Student: The target is a peptidase from Pseudomonas, with this sequence: MALNKSTQELKKHLKGTATNLETTADEILKLASQMKEVDVTAVLQMVNRLYSDADQLKAYADEVRAKRIVRAKLP

The starting binder is a nanobody, numbered sequentially along its chain: QLQLVESGGGLVQAGGSMRLSCAASRNIEYYDLGWHRQAPGKQRELVAKIDDDEISYADSVKGRFTISRDNTKNTVYLQMNSLKVEDTAVYYCAAKPYGSDTTYWGQGTQVTVSS

Backbone model:
Amino acid sequence: MALNKSTQELKKHLKGTATNLETTADEILKLASQMKEVDVTAVLQMVNRLYSDADQLKAYADEVRAKRIVRAKLP
Amino acid sequence: QLQLVESGGGLVQAGGSMRLSCAASRNIEYYDLGWHRQAPGKQRELVAKIDDDEISYADSVKGRFTISRDNTKNTVYLQMNSLKVEDTAVYYCAAKPYGSDTTYWGQGTQVTVSS
Repeated sequence: MALNKSTQELKKHLKGTATNLETTADEILKLASQMKEVDVTAVLQMVNRLYSDADQLKAYADEVRAKRIVRAKLP
Repeated sequence: QLQLVESGGGLVQAGGSMRLSCAASRNIEYYDLGWHRQAPGKQRELVAKIDDDEISYADSVKGRFTISRDNTKNTVYLQMNSLKVEDTAVYYCAAKPYGSDTTYWGQGTQVTVSS
């Protein structure tokens, strides 16, 4: 049975937010690579948190696709 | 940033077939994906689009072209059958993150259909 529209929108929002986090992490790495002096450990910790959160949102999107997470459709 | 690289273009006789490939540097499951084309002197036009569950085609290519993807290879394909001279164009792979106004484009691959 296909996902209802509200649940499909949730799936796309989770995917979009995950992509935004990844894009932000990429931008941080790019900026850091252009700096003369940067705390590499701190940058990597920040970036890894963003990628990890993106991966968790992707996992939630997979649960929505598999119908383990749904939004109720209003009548 | 997401990088897209098209391949597979070239010269083909009318009535022939060709498959274009677009390799992506990130997981393509999280993007609206599409193929566009631009003939000389014309505006770039959408040819085919794949959005998670939905595929659509321009009327001029319906029944002849098929968009598909292989998530394990991060690759989007355009199978072009029954090619016509008017299909001659530079073909561009496009990807847009869900909920974004930003579109990522490939460099394009030339398709030339000879009569």

Tutor: All structures and binding changes here are computer predictions, not laboratory measurements.

Student: What happens with Arg26→Tyr and Tyr30→Met, both in the binder's CDR1?

Tutor: The pair is computed to be favorable. Position 26 trades a salt bridge with target Asp26 for hydrogen bonds to target Glu22 and Lys58, while Met30 lies against target Lys15 and Lys58 as the tyrosine did. Elsewhere, binder Asp53 meets target Gln8, binder Glu54 pairs with target Lys5, and binder Tyr31 loosens from target Thr19. Neither replacement can be credited alone. Both enter the parent sequence, the best design so far, on which new variants are built.

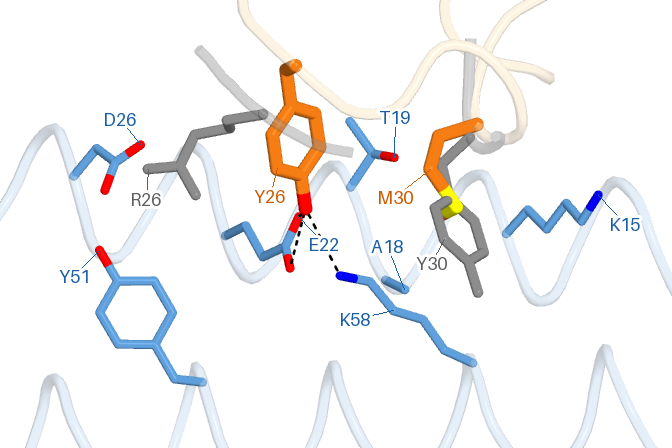
Arg26→Tyr and Tyr30→Met, with old side chains gray, new ones orange, and target residues including Lys15, Glu22, Asp26 and Lys58 blue. These views use one predicted model apiece and draw its polar contacts as dashes; the text goes by what most predictions agree on, which may be fewer bonds.

Student: What about Gly99→Ser in CDR3?

Tutor: Predicted binding is much weaker. Gly99 has no steady contact with the target, yet the model cannot reliably place the serine variant. The contacts do not explain this, and the parent sequence stays.

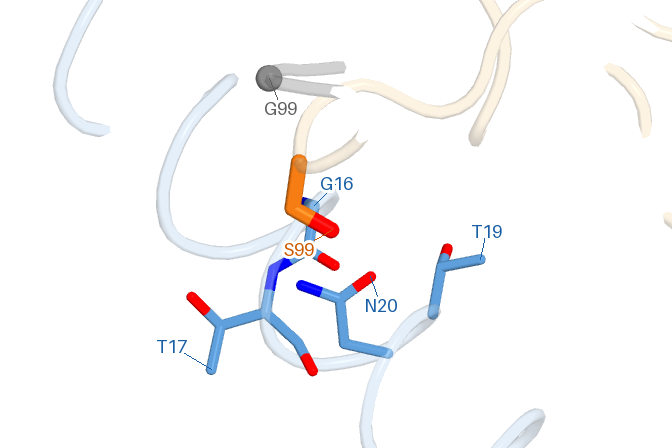
Gly99→Ser beside target Gly16, Thr19 and Asn20.

Student: And Glu54→Asp in CDR2 with Thr103→Glu in CDR3?

Tutor: That is a large predicted loss, leaving the binding position uncertain. Aspartate keeps the charge of Glu54 but may be too short to reach target Lys5. Thr103 has no regular partner, though adding a charge there could also matter.

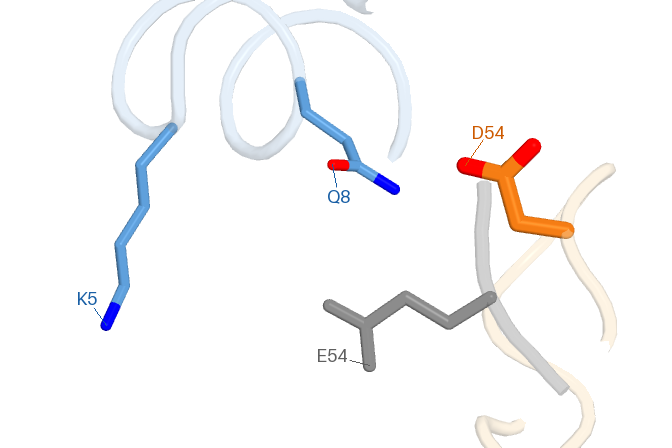
Glu54→Asp with target Lys5 and Gln8.

Student: Suppose Glu54→Asp comes with Met30→Tyr.

Tutor: This is computed to be strongly unfavorable, with no clear bound arrangement. Tyrosine rested against target Lys15 and Lys58 in the starting design, so suspicion falls on the shortened acid shared with the previous variant, although neither variant isolates it.

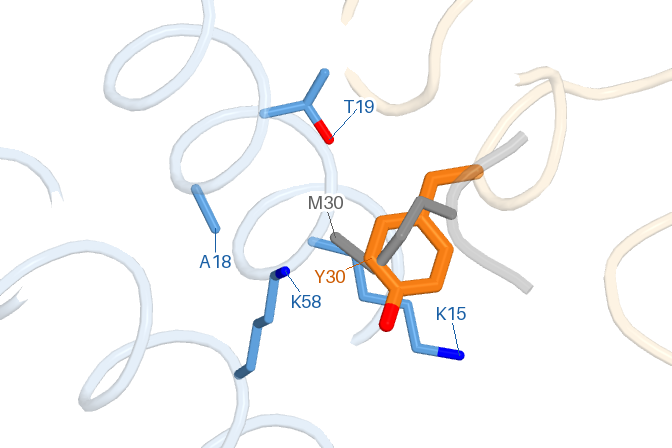
Met30→Tyr with target Lys15, Thr19 and Lys58.

Student: How do Tyr31→Ile in CDR1 and Asp52→Gly in CDR2 fare?

Tutor: The variant is far less likely to bind, by the model, which finds no convincing fit. Asp52 forms salt bridges with target Lys11 and Lys15, and glycine cannot supply them. That seems costlier than changing Tyr31, which only grazes target Thr19, but the effects are not separated.

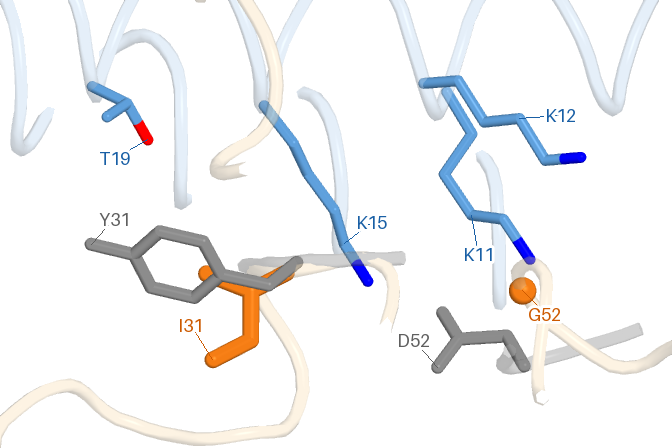
Tyr31→Ile and Asp52→Gly with target Lys11, Lys15 and Thr19.

Student: What does Tyr98→Trp do in CDR3?

Tutor: It is predicted to be strongly deleterious. Tyr98 nestles against target Lys12 and Lys15, whose long carbon chains suit an aromatic ring. Tryptophan may be too bulky there, though its modelled placement is too uncertain to show a clash.

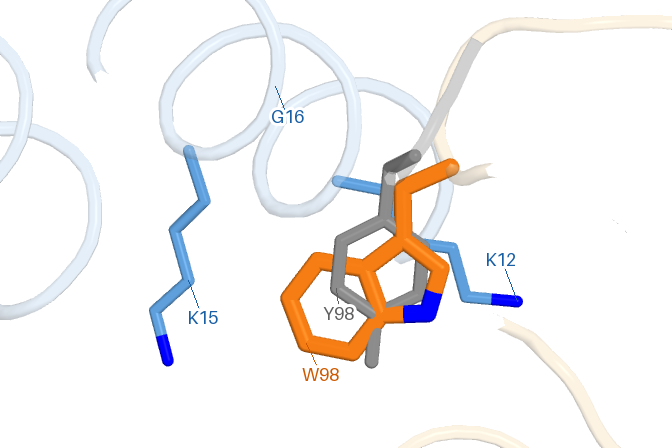
Tyr98→Trp with target Lys12, Lys15 and Gly16.

Student: And Tyr26→Leu together with Asp51→Thr in CDR2?

Tutor: Predicted binding is far weaker, and the complex is poorly defined. Leucine cannot make tyrosine's hydrogen bonds to target Glu22 and Lys58, and threonine lacks the charge that pairs Asp51 with target Lys12. Either loss could be responsible.

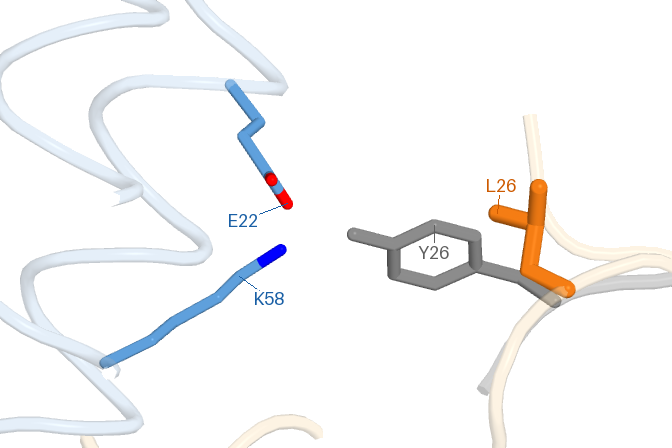
Tyr26→Leu with target Glu22 and Lys58.

Student: What about Glu29→Trp in CDR1 with Asp53→Gln in CDR2?

Tutor: They bring a large predicted loss, with no dependable placement. In the parent sequence, Glu29 has a backbone hydrogen bond with target Lys15, while Asp53 touches target Gln8 and forms a salt bridge with target Lys11. A backbone bond could survive a replacement, so tryptophan's bulk or the lost negative charges are plausible causes.

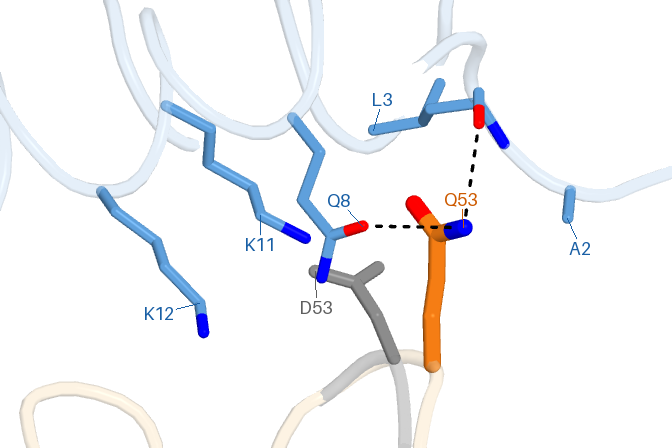
Asp53→Gln with target Leu3, Gln8 and Lys11.

Student: How about Tyr26→Asp and Tyr31→Phe?

Tutor: The combination is computed to be very unfavorable, and its geometry is unresolved. Aspartate is much shorter than Tyr26 and might be repelled by target Glu22, formerly a hydrogen-bond partner. Phe31 only removes a hydroxyl from a residue brushing target Thr19, but it may contribute.

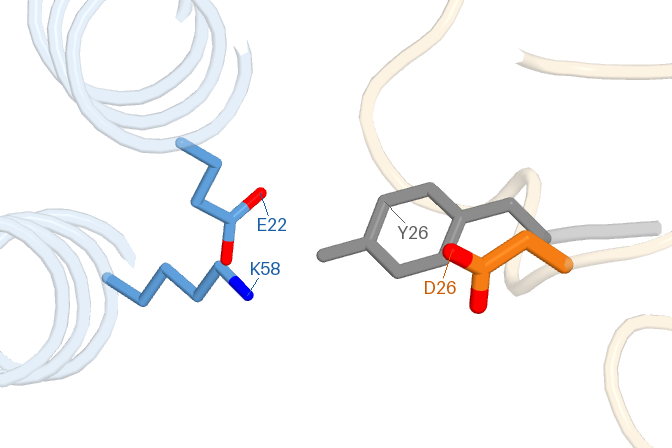
Tyr26→Asp with target Glu22 and Lys58.

Student: What follows from Asp52→Tyr and Asp53→Ser?

Tutor: Binding is much less likely, by the model, and no orientation is convincing. Both aspartates pair with target Lys11, and Asp52 also with target Lys15. Neutral side chains probably leave this loop poorly matched to that positive patch.

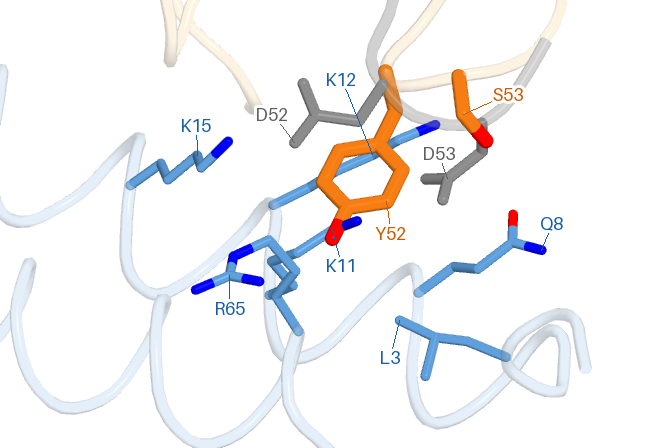
Asp52→Tyr and Asp53→Ser with target Gln8, Lys11 and Lys15.

Student: And Tyr26→Ile alone?

Tutor: It is a predicted loss, though milder than the others so far. The binder's placement is again doubtful. Isoleucine has no polar group to offer target Glu22 and Lys58, which may account for the result.

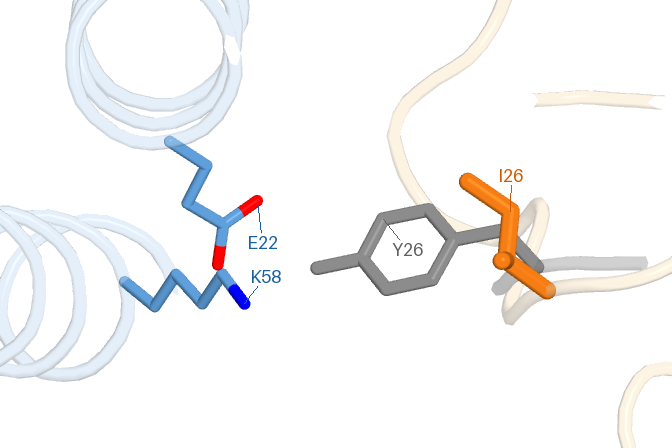
Tyr26→Ile with target Glu22 and Lys58.

Student: What about Tyr26→Asn?

Tutor: That is predicted to be strongly deleterious, with no reliable bound structure. Asparagine can form hydrogen bonds but may fall short of target Glu22 and Lys58. Taken with isoleucine, it suggests that this position needs reach as well as polarity.

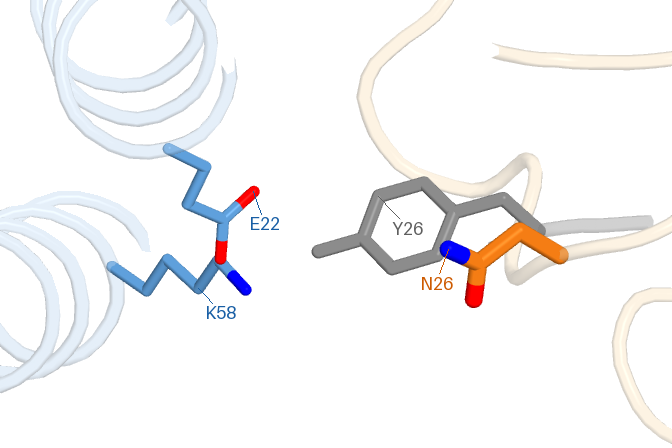
Tyr26→Asn with target Glu22 and Lys58.

Student: And Tyr26→His with Asp51→Trp?

Tutor: Predicted binding is much weaker, and the fit is unclear. Histidine is shorter than tyrosine and may miss its partners, while tryptophan puts a large neutral ring where Asp51 pairs with target Lys12. Their shares cannot be told apart.

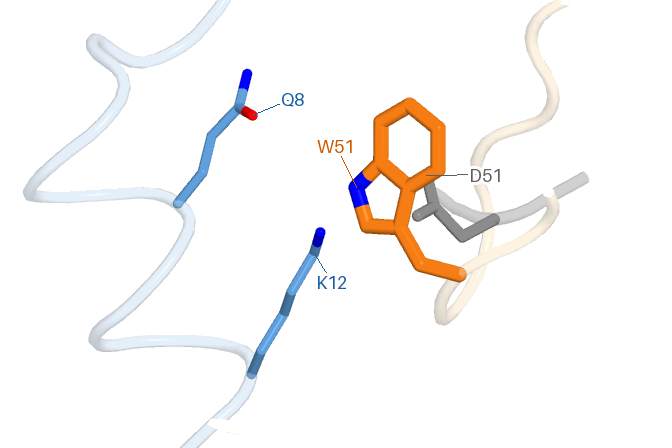
Asp51→Trp with target Gln8 and Lys12.

Student: What happens with Tyr26→Arg and Gly99→Ser?

Tutor: Together they are predicted to be beneficial. Arg26 gives up the hydrogen bonds to target Glu22 and Lys58 and restores the salt bridge with target Asp26. Where glycine had no steady partner, Ser99 sits against target Gly16 and hydrogen-bonds to its backbone and to target Asn20. A small polar side chain suits the helix surface that a glycine leaves exposed. Yet the same serine is a large predicted loss alongside Tyr26, so its effect appears to depend on position 26. The parent sequence now carries Arg26, Met30 and Ser99.

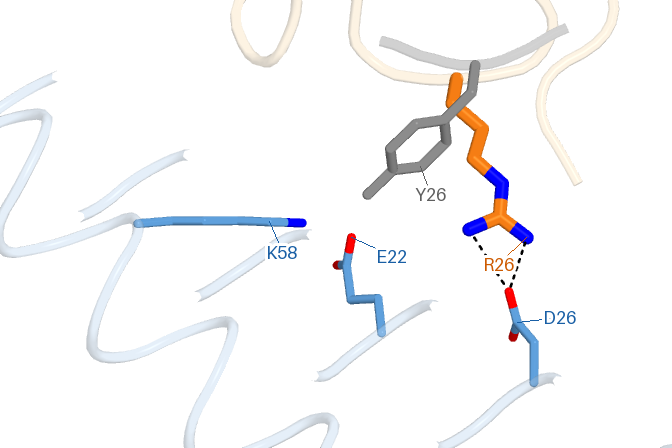
Tyr26→Arg with target Glu22, Asp26 and Lys58.

Student: How do Arg26→Asn and Asp53→Gln compare with that?

Tutor: They are computed to be highly unfavorable, leaving no trustworthy arrangement. Each removes a charge used in a salt bridge, with target Asp26 and Lys11 respectively. Neutral amides apparently cannot stand in for at least one of them.

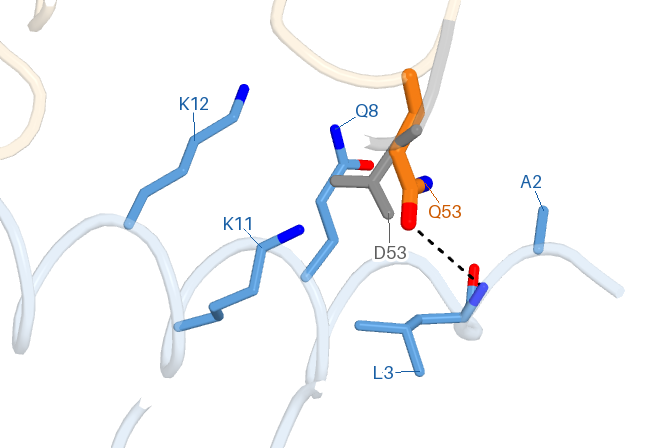
Asp53→Gln with target Gln8, Lys11 and Lys12.

Student: And Met30→Asn with Asp53→Gln?

Tutor: This variant is far less likely to bind, by the model, and its position is uncertain. Besides losing the charge facing target Lys11, it puts a short polar group where methionine lies along target Lys15 and Lys58. Every variant containing Gln53 fares badly, but each has a second replacement.

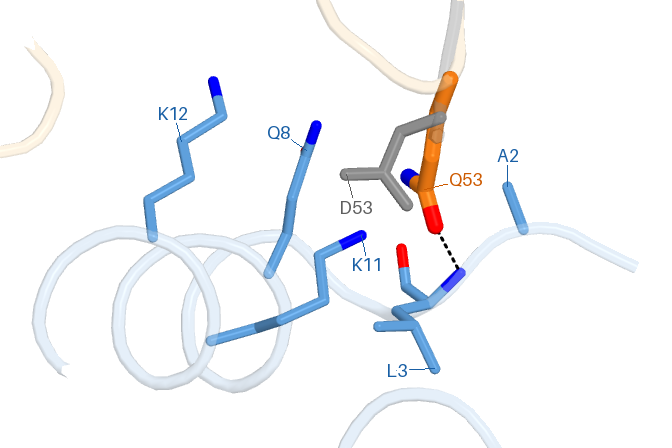
Asp53→Gln near target Leu3, Gln8 and Lys11.

Student: What about Asp52→Ser with Pro97→Asn in CDR3?

Tutor: The predicted loss is large, with no well-defined complex. Serine cannot keep the salt bridges to target Lys11 and Lys15. Pro97 makes only glancing contact with target Thr19, but its rigid ring may help shape the loop bearing binder Tyr98 and Ser99.

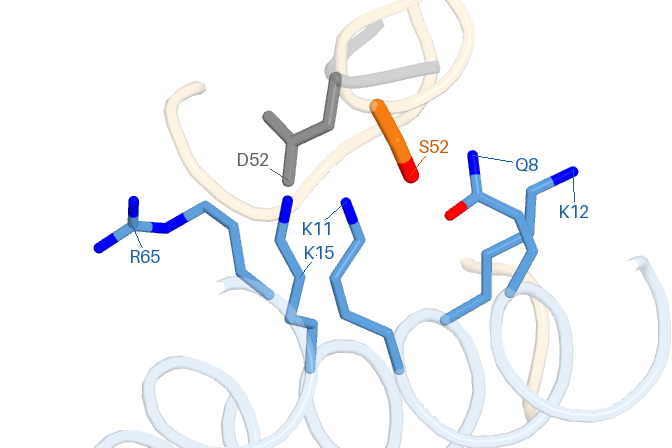
Asp52→Ser with target Lys11, Lys15 and Arg65.

Student: What does Leu33→Met do in CDR1?

Tutor: Predicted binding is stronger, and Met33 joins the parent sequence. Neither side chain makes steady contact with the target, but binder Arg26 gains a salt bridge with target Glu22, and binder Tyr31 settles against target Thr19. The effect is presumably indirect, perhaps through a shift in how CDR1 sits.

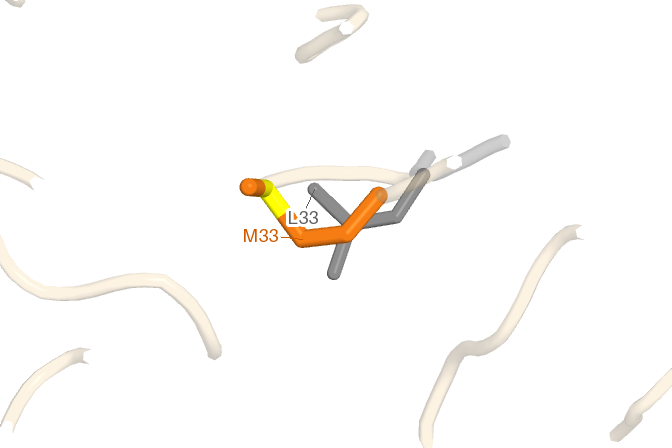
Leu33→Met, with no target residue close enough to be drawn.

Student: And Tyr31→Lys with Tyr98→Phe?

Tutor: The pair is predicted to be strongly deleterious, with no secure placement, so the parent sequence stays. Lysine replaces the ring against target Thr19 and brings positive charge toward a lysine-rich surface. Phenylalanine keeps the ring that meets target Lys12 and Lys15 but drops its hydroxyl. Either could matter.

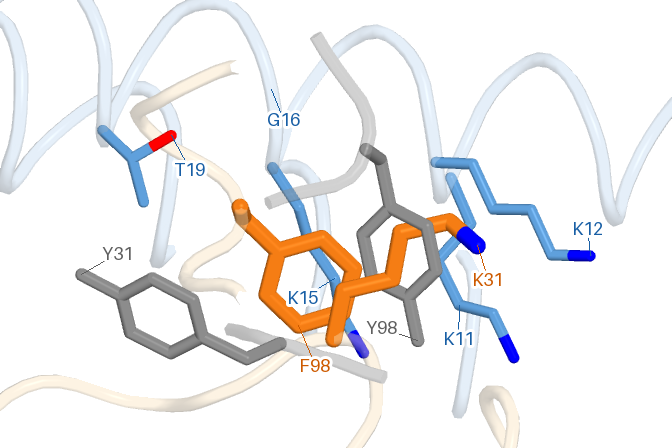
Tyr31→Lys and Tyr98→Phe with target Lys12, Lys15 and Thr19.

Student: Which design is best overall?

Tutor: The one carrying Tyr30→Met, Leu33→Met and Gly99→Ser, with the original Arg26 restored. Its predicted binding is much stronger than the starting design's, although the modelled interface is only moderately certain. Its sequence is: QLQLVESGGGLVQAGGSMRLSCAASRNIEMYDMGWHRQAPGKQRELVAKIDDDEISYADSVKGRFTISRDNTKNTVYLQMNSLKVEDTAVYYCAAKPYSSDTTYWGQGTQVTVSS

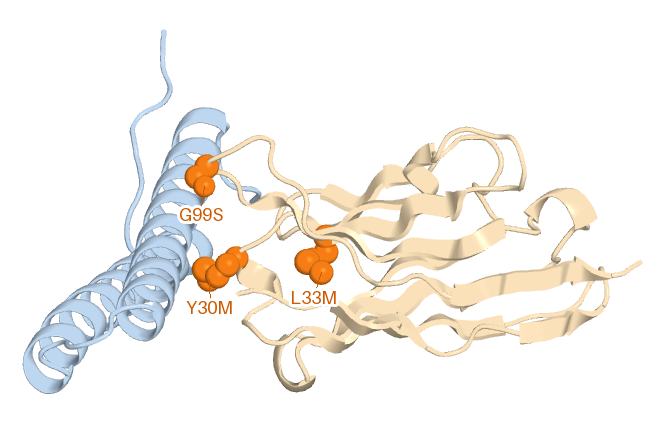
The whole final complex, with the target pale blue, the binder pale orange and the side chains that differ from the start as orange spheres.

Student: So what does this target want from a binder?

Tutor: The predictions favor matching the charges along its helical surface. Binder Asp52 and Asp53 supply acids for target Lys11, with Asp52 also reaching target Lys15, while binder Arg26 offers a long, positive side chain to target Glu22 and Asp26. Binder Asp51 is a less certain requirement, since its salt bridge is not among the final contacts.

Between those charges, the predictions favor hydrophobic or aromatic packing from binder Met30, Tyr31 and Tyr98 against the target's lysine chains and Thr19, plus the backbone hydrogen bond between binder Glu29 and target Lys15. Small, polar Ser99 suits target Gly16 and Asn20 when the binder has Arg26, and Met33 seems to help indirectly.

They disfavor short or purely hydrophobic side chains at binder position 26, tryptophan at 98, and Ser99 combined with Tyr26. They also disfavor variants that neutralize or shorten the CDR2 acids, though that evidence comes entirely from paired replacements.